# Single substitutions in a nanobody designed against a DUF3791 domain-containing protein

The target was a DUF3791 domain-containing protein from Bacteroidales.

Target sequence: MDKEETKNKAEYFVAIISEFAKRKNLTDKQAYRYLKRYKAIELIDRFYGVMHTQSFRDVINDLITFCQRQGGALV

Starting nanobody, numbered sequentially along the chain: QWQLVESGGGLVQAGGSLRLSCTASGFTLSNDVMGWYRQTAGNEREWVAFIFVGGSTNYADSVKGRFTISRDNAKNTVYLQMNSLKPEDTAVYYCAAIRIAENLDSWGQGTPVTVSS

Folding the sequences together gives this model.
Amino acid sequence: MDKEETKNKAEYFVAIISEFAKRKNLTDKQAYRYLKRYKAIELIDRFYGVMHTQSFRDVINDLITFCQRQGGALV
Amino acid sequence: QWQLVESGGGLVQAGGSLRLSCTASGFTLSNDVMGWYRQTAGNEREWVAFIFVGGSTNYADSVKGRFTISRDNAKNTVYLQMNSLKPEDTAVYYCAAIRIAENLDSWGQGTPVTVSS
Repeated sequence: MDKEETKNKAEYFVAIISEFAKRKNLTDKQAYRYLKRYKAIELIDRFYGVMHTQSFRDVINDLITFCQRQGGALV
Repeated sequence: QWQLVESGGGLVQAGGSLRLSCTASGFTLSNDVMGWYRQTAGNEREWVAFIFVGGSTNYADSVKGRFTISRDNAKNTVYLQMNSLKPEDTAVYYCAAIRIAENLDSWGQGTPVTVSS
């Protein structure tokens, strides 16, 4: 992954965490800790190549469902 | 003892359709990202389609509009409906179950698809 792609991936992480936080009425720190705890950070890292072509709404819905399936209680 | 078993491959004329199936035994698919990959001789395995735990789907550009991935959790099965097949779609198709939380990828043995012109 070249430097431009690495930068784009990092920016995507920041944007997704911020949008998740807004959706769930959390701070960015709370959203990151929740996503990390339930392995969603790893999911985003693994599937960045396909996820960044989807709407944020669809990705956030997938992340909510994924985390709930891992035992998360956030509704 | 877990396994993924693909079926539905074969020989088909260009423009035709096939439906691939992938059934899991020994484990439940509902918590996995499911995907289809394909591999031609002398090349690395390439992704074709994914279906995420929440139901969102994504496709490689080369198959968009022609292929559809779906999941039937009651049958513990994932499908790939392949329409408007082209000779370029000729490959061995592999089903994958990707369990992120356990860092575990499970693969089927592959089902060959040949599209003749």

All structures and binding effects described here were computed, and none was measured.

## 1. V33→L

Binder V33, in CDR1, rested against target F47. With leucine in its place, the binder was predicted to perform far worse than the starting design, which remained the template, the best sequence so far. L33 reached target L43 as well as F47, but binder F52 lost contact with target F47, and binder I100 with target R46. The larger side chain probably crowded its neighbours.

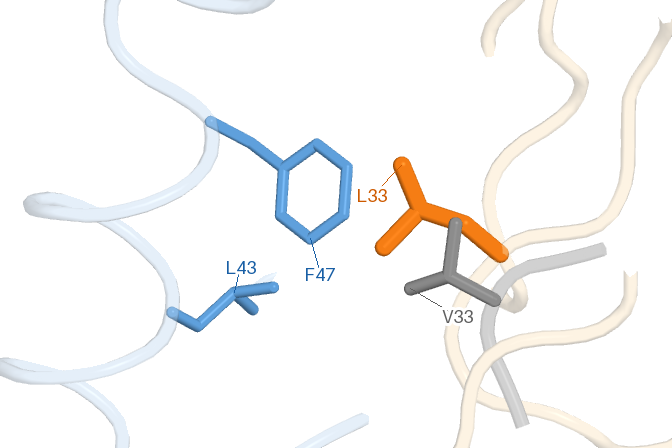
V33→L beside target L43 and F47, with the old side chain in gray, the new one in orange and target residues in blue. The close-ups each come from a single predicted structure, whose polar contacts are dashed; the discussion ignores those that don't recur across predictions.

## 2. N31→F

Binder N31, also in CDR1, only grazed target R69 and Q70. The substitution to phenylalanine decreased predicted affinity and was not kept. The ring made only marginal contact with target R69, although binder D32 now met target F66 and binder V53 met target T65. A large hydrophobic group apparently found little surface to cover here.

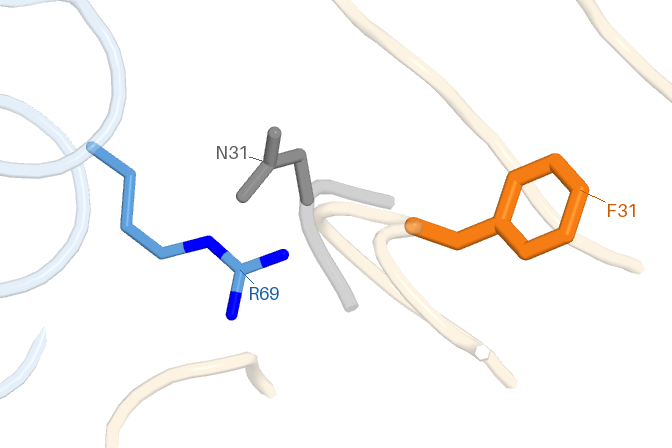
N31→F shown with target R69.

## 3. S30→R

Binder S30, in CDR1, formed a hydrogen bond from its backbone to target R69. The sequence containing arginine here was modelled as binding more tightly and became the template. R30 kept the backbone bond and also lay against target R69. Although this brought two positive charges close together, the added packing of the long side chain may have outweighed their repulsion.

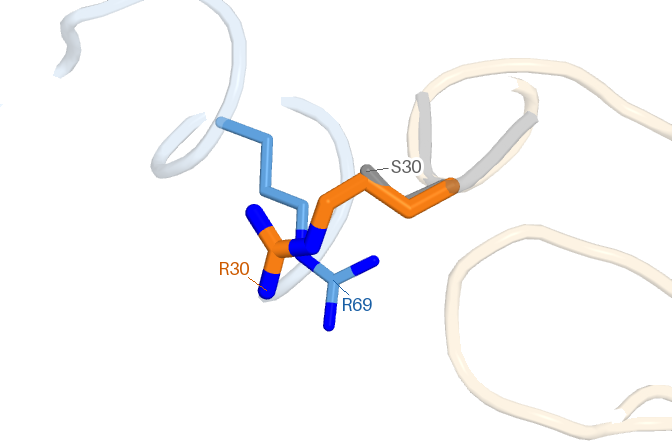
S30→R shown with target R69.

## 4. N31→L

In the new template, binder N31 lay against target R69. Replacing it with leucine produced a large computed loss, and asparagine was retained. L31 scarcely reached target R69, and binder R30 lost its backbone bond to that residue. Other contacts shifted too, with binder D32 meeting target F66 and binder I100 leaving target R46. The polar asparagine may have helped hold CDR1 in position.

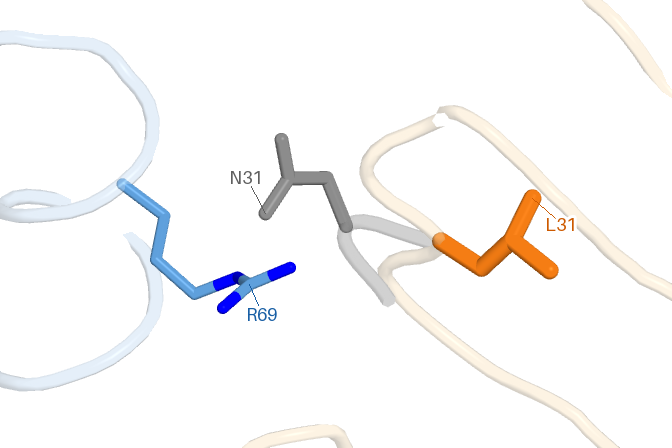
N31→L shown with target R69.

## 5. I98→D

Binder I98, in CDR3, made hydrophobic contact with target F47. Aspartate at this position was predicted to reduce affinity sharply relative to the template and was rejected. D98 still touched target F47 and formed a salt bridge with target R46, but binder D105 lost its own bridge to that arginine. The likely cost was placing a charge beside an aromatic ring while merely exchanging one ion pair for another.

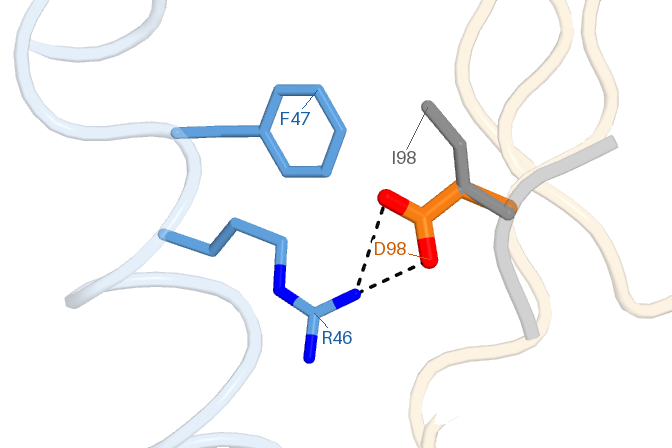
I98→D with target R46 and F47.

## 6. A101→P

Binder A101, in CDR3, lightly brushed target K39 and Q70. The calculations suggested that proline weakened binding, so alanine stayed. P101 had no consistent target contact, and neighbouring I100 lost target F66, although binder E102 gained contact with target R46. Proline's constrained backbone may have bent the loop away from its better fit.

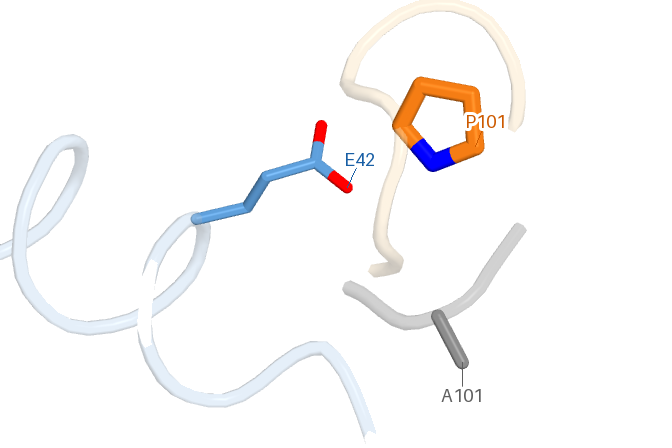
A101→P with target E42, the earlier binder superimposed on the variant's pose.

## 7. V53→Y

Binder V53, in CDR2, sat against target F66 and R69. The tyrosine variant was predicted to underperform the template by a wide margin and was discarded. Y53 contacted target T65 and R69 but not F66, while binder D32 met target F66 and formed a salt bridge with target R69. The ring seemingly could not occupy the space that valine had filled.

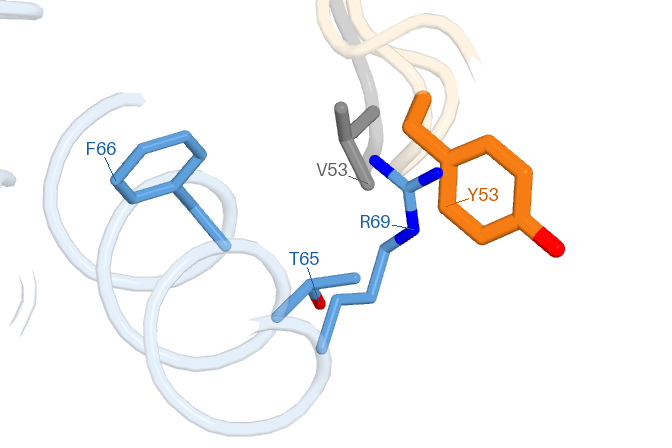
V53→Y with target T65, F66 and R69.

## 8. N58→M

Binder N58, in CDR2, touched target V50 and hydrogen-bonded to Q54 in a target loop. Changing it to methionine left predicted affinity about the same, and the template was kept. M58 gave up the hydrogen bond but contacted target M51 in addition to V50 and Q54. Extra nonpolar contact, together with a new bond from the binder G55 backbone to target D62, plausibly offset the loss.

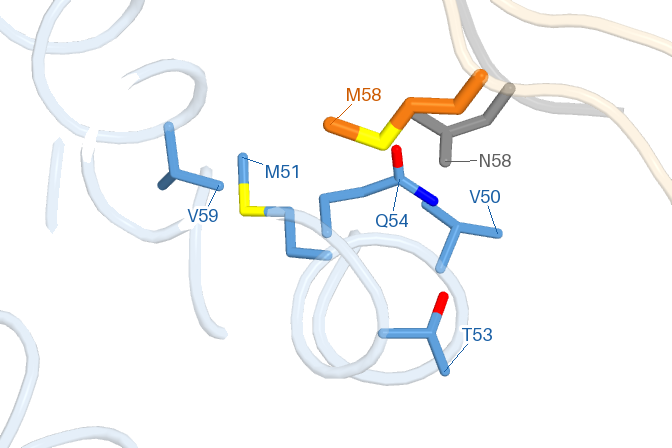
N58→M with target V50, M51, T53, Q54 and V59.

## 9. G54→N

Binder G54, in CDR2, made only glancing contact with target D62 and T65. The sequence containing asparagine was predicted to bind far more loosely and was dropped. It could not be placed reliably on the target, so no contacts explained the result. Glycine may have been needed for the loop's turn or for a close approach to the target helix.

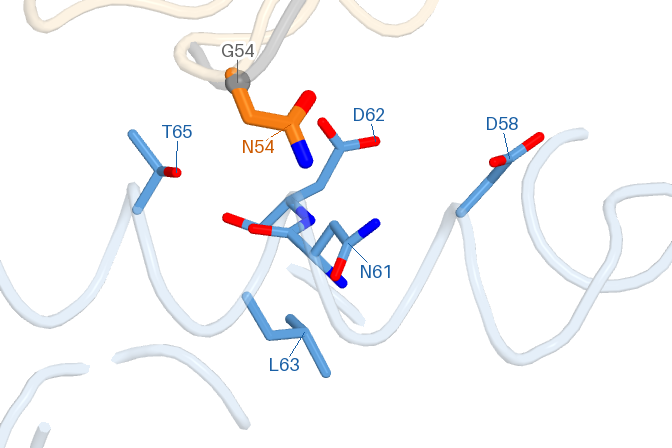
G54→N superimposed on the template's pose, with target D58, N61, D62, L63 and T65.

## 10. I98→S

Binder I98, which leaned on target F47, was replaced with serine. The computed result was a loss, and isoleucine remained. S98 still touched target F47 and hydrogen-bonded to target R46, and further hydrogen bonds appeared in CDR2. As with aspartate, new polar interactions apparently failed to replace a substantial hydrophobic side chain, though the uncharged serine cost less.

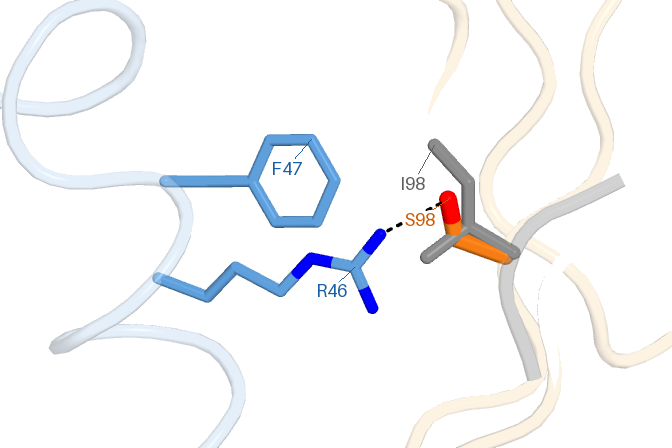
I98→S with target R46 and F47.

## 11. F52→V

Binder F52, in CDR2, lay across a hydrophobic patch formed by target L43, F47, V50 and M51. Valine was predicted to reduce affinity greatly, leaving the template unchanged. No dependable binding geometry emerged for this variant. Valine, although hydrophobic, was presumably too short to span the surface covered by the ring.

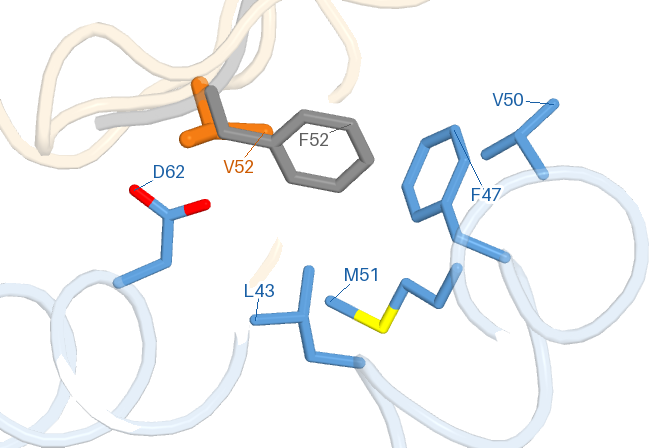
F52→V superimposed on the template's pose, with target L43, F47, V50, M51 and D62.

## 12. S56→N

Binder S56, in CDR2, hydrogen-bonded to target D62 through both backbone and side chain. Modelling indicated that asparagine strengthened binding, and this variant, which also carried R30, became the template. In place of those bonds, N56 bonded to the backbone of target D58 and rested against target D58 and D62. Binder F52 also gained target D62, and binder I100 gained target F47. The longer, neutral amide probably fitted this acidic stretch of helix more closely.

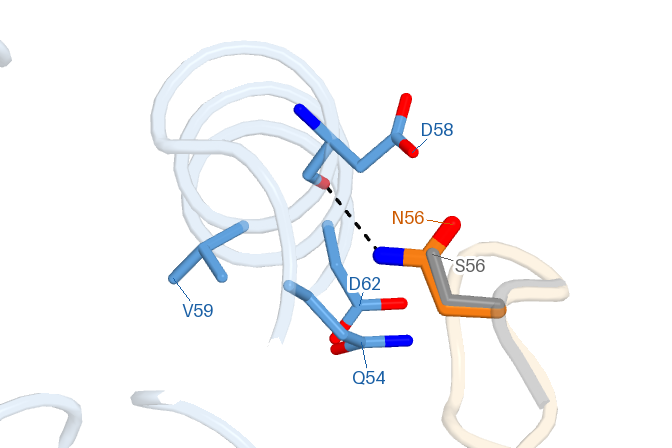
S56→N with target Q54, D58, V59 and D62.

## 13. N56→Y

Binder N56, which bonded to the target D58 backbone and touched target D62, was changed to tyrosine. The variant fell far below the template in predicted performance and was set aside. Y56 contacted target Q54, D58 and D62 but lacked the backbone bond. A well-placed amide thus appeared to matter more here than a broad contact surface.

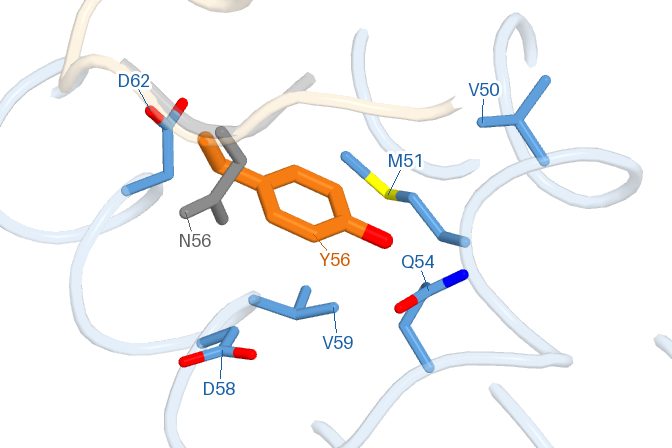
N56→Y with target V50, M51, Q54, D58, V59 and D62.

## 14. F52→M

Binder F52 now contacted target D62 as well as L43, F47, V50 and M51. The methionine substitution markedly decreased predicted affinity and was not carried forward. M52 retained most of these partners but lost target V50. Together with the valine result, this suggested that the patch favored a broad, rigid ring over hydrophobicity alone.

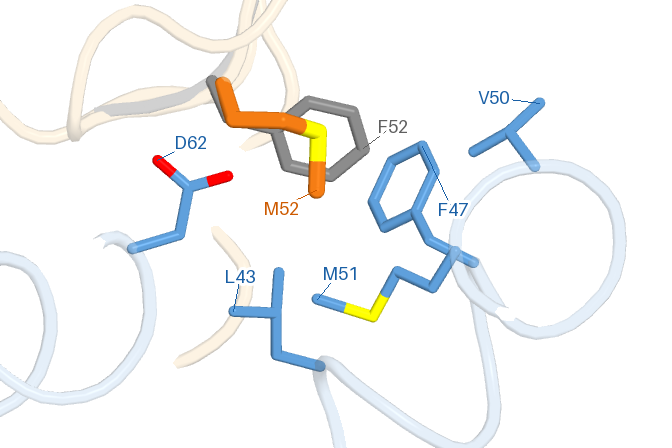
F52→M with target L43, F47, V50, M51 and D62.

## 15. N58→R

Binder N58 still lay against target V50 and bonded to target Q54. The sequence containing arginine was modelled as binding much more loosely, so the template stood. R58 preserved those interactions and added a salt bridge to target D62, but binder F52 lost target L43 and binder N56 lost its packing against target D58. Since the long but neutral methionine had been tolerated, accommodating the charged group probably disturbed these neighbours.

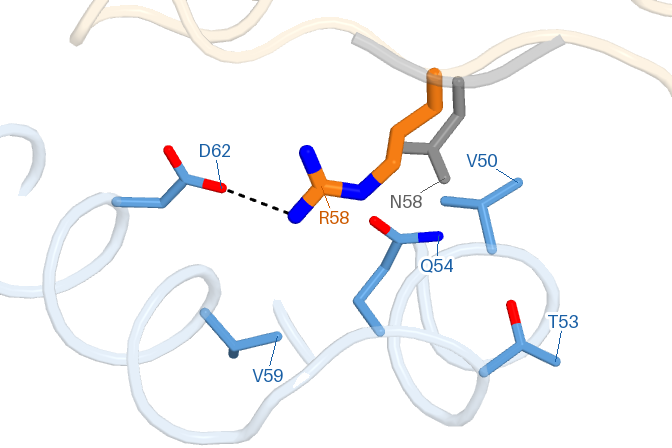
N58→R with target V50, T53, Q54, V59 and D62.

## 16. V53→E

Binder V53, in contact with target F66 and R69, was exchanged for glutamate. The prediction was a large loss, and valine was kept. E53 formed a salt bridge with target R69 but left target F66, and binder R30 lost its backbone bond to target R69. As with tyrosine, giving up valine's compact nonpolar fit seemed to cost more than the new interactions returned.

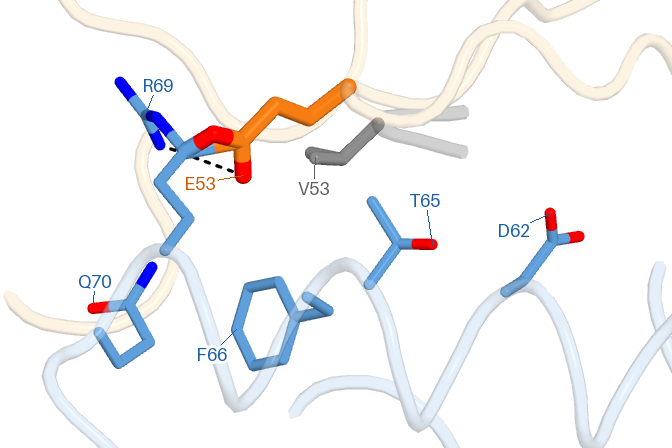
V53→E with target D62, T65, F66, R69 and Q70.

## 17. N31→L

Binder N31, resting on target R69, was again replaced with leucine, this time in the template containing N56. The substitution was predicted to reduce affinity severely and was rejected. L31 hardly met target R69, binder R30 again lost its backbone bond there, and binder D32 again met target F66. The recurrence suggested a disturbance of CDR1 that did not depend on position 56.

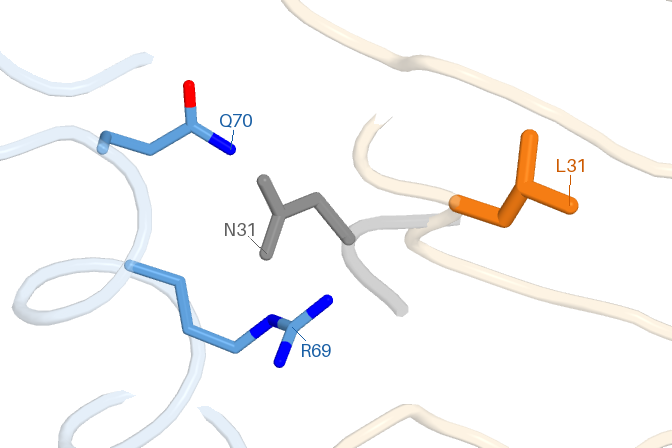
N31→L with target R69 and Q70.

## 18. N56→E

Binder N56, lying against target D58 and D62 and bonded to the backbone of the former, was changed to glutamate. The calculations pointed to much weaker binding, and the template was retained. The variant's placement was too uncertain for contacts to be assigned. Repulsion between the new carboxylate and the target aspartates was a plausible cause.

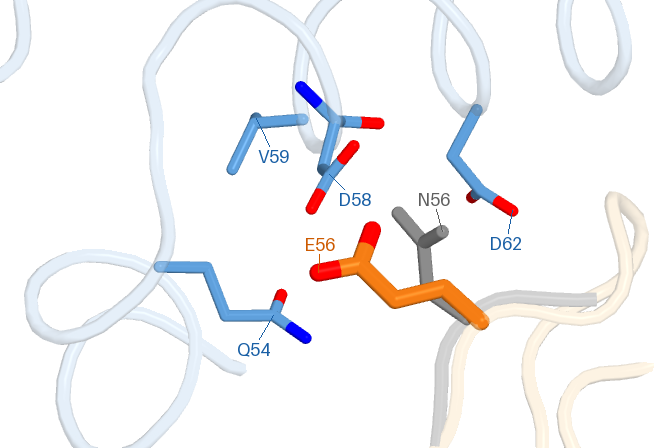
N56→E superimposed on the template's pose, with target Q54, D58, V59 and D62.

## 19. I100→H

Binder I100, in CDR3, nestled among target E42, L43, R46, F47 and F66. The histidine variant was predicted to perform far worse than the template and was not adopted. No trustworthy complex was obtained to show why. A flat, polar ring may have suited this largely hydrophobic site less well than a branched aliphatic chain.

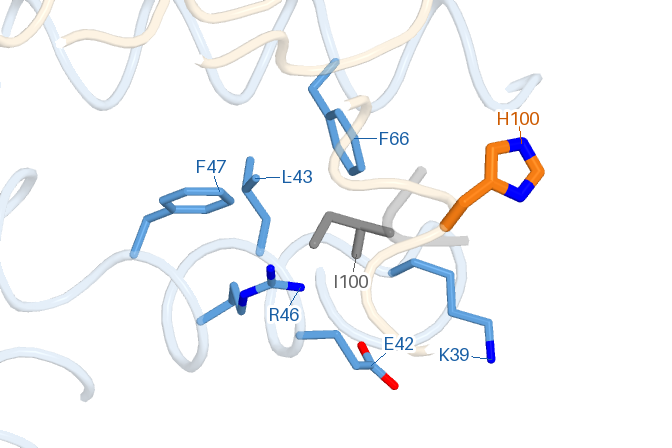
I100→H superimposed on the template's pose, with target K39, E42, L43, R46, F47 and F66.

## The final design and the target's preferences

The best design carried S30→R/S56→N. It was predicted to bind far better than the starting nanobody, and its interface was modelled with confidence.

Final sequence: QWQLVESGGGLVQAGGSLRLSCTASGFTLRNDVMGWYRQTAGNEREWVAFIFVGGNTNYADSVKGRFTISRDNAKNTVYLQMNSLKPEDTAVYYCAAIRIAENLDSWGQGTPVTVSS

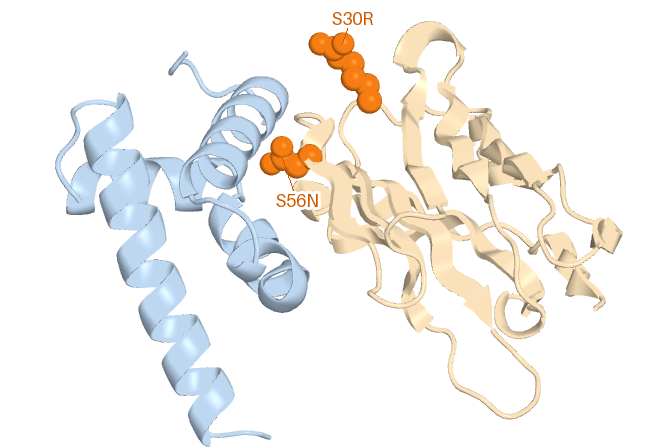
The final complex, with the target in pale blue, the binder in pale orange and the side chains of S30→R/S56→N as orange spheres.

The predictions favored a closely fitted hydrophobic core over target L43, F47, V50, M51 and F66. On the binder, this meant an aromatic ring at position 52, compact valines at 33 and 53, and isoleucines at 98 and 100. Binder W47 and F50 also covered this surface, and binder D105 paired with target R46, but these were never varied.

Around that core, the predictions favored binder R30 and N31 against target R69, with the backbone bond from position 30 intact, and a small neutral amide at binder position 56 beside target D58 and D62. Binder position 58 accepted asparagine or methionine, while G54 and A101 were each preferred to the one alternative examined.

The predictions argued against bulky hydrophobic residues at binder position 31, larger side chains at 33, 53 or 54, tyrosine or an acid at 56, and proline at 101. They also discouraged trading packing for charge pairing: new salt bridges from binder positions 53, 58 and 98 each came with the loss of existing contacts and a large fall in predicted affinity.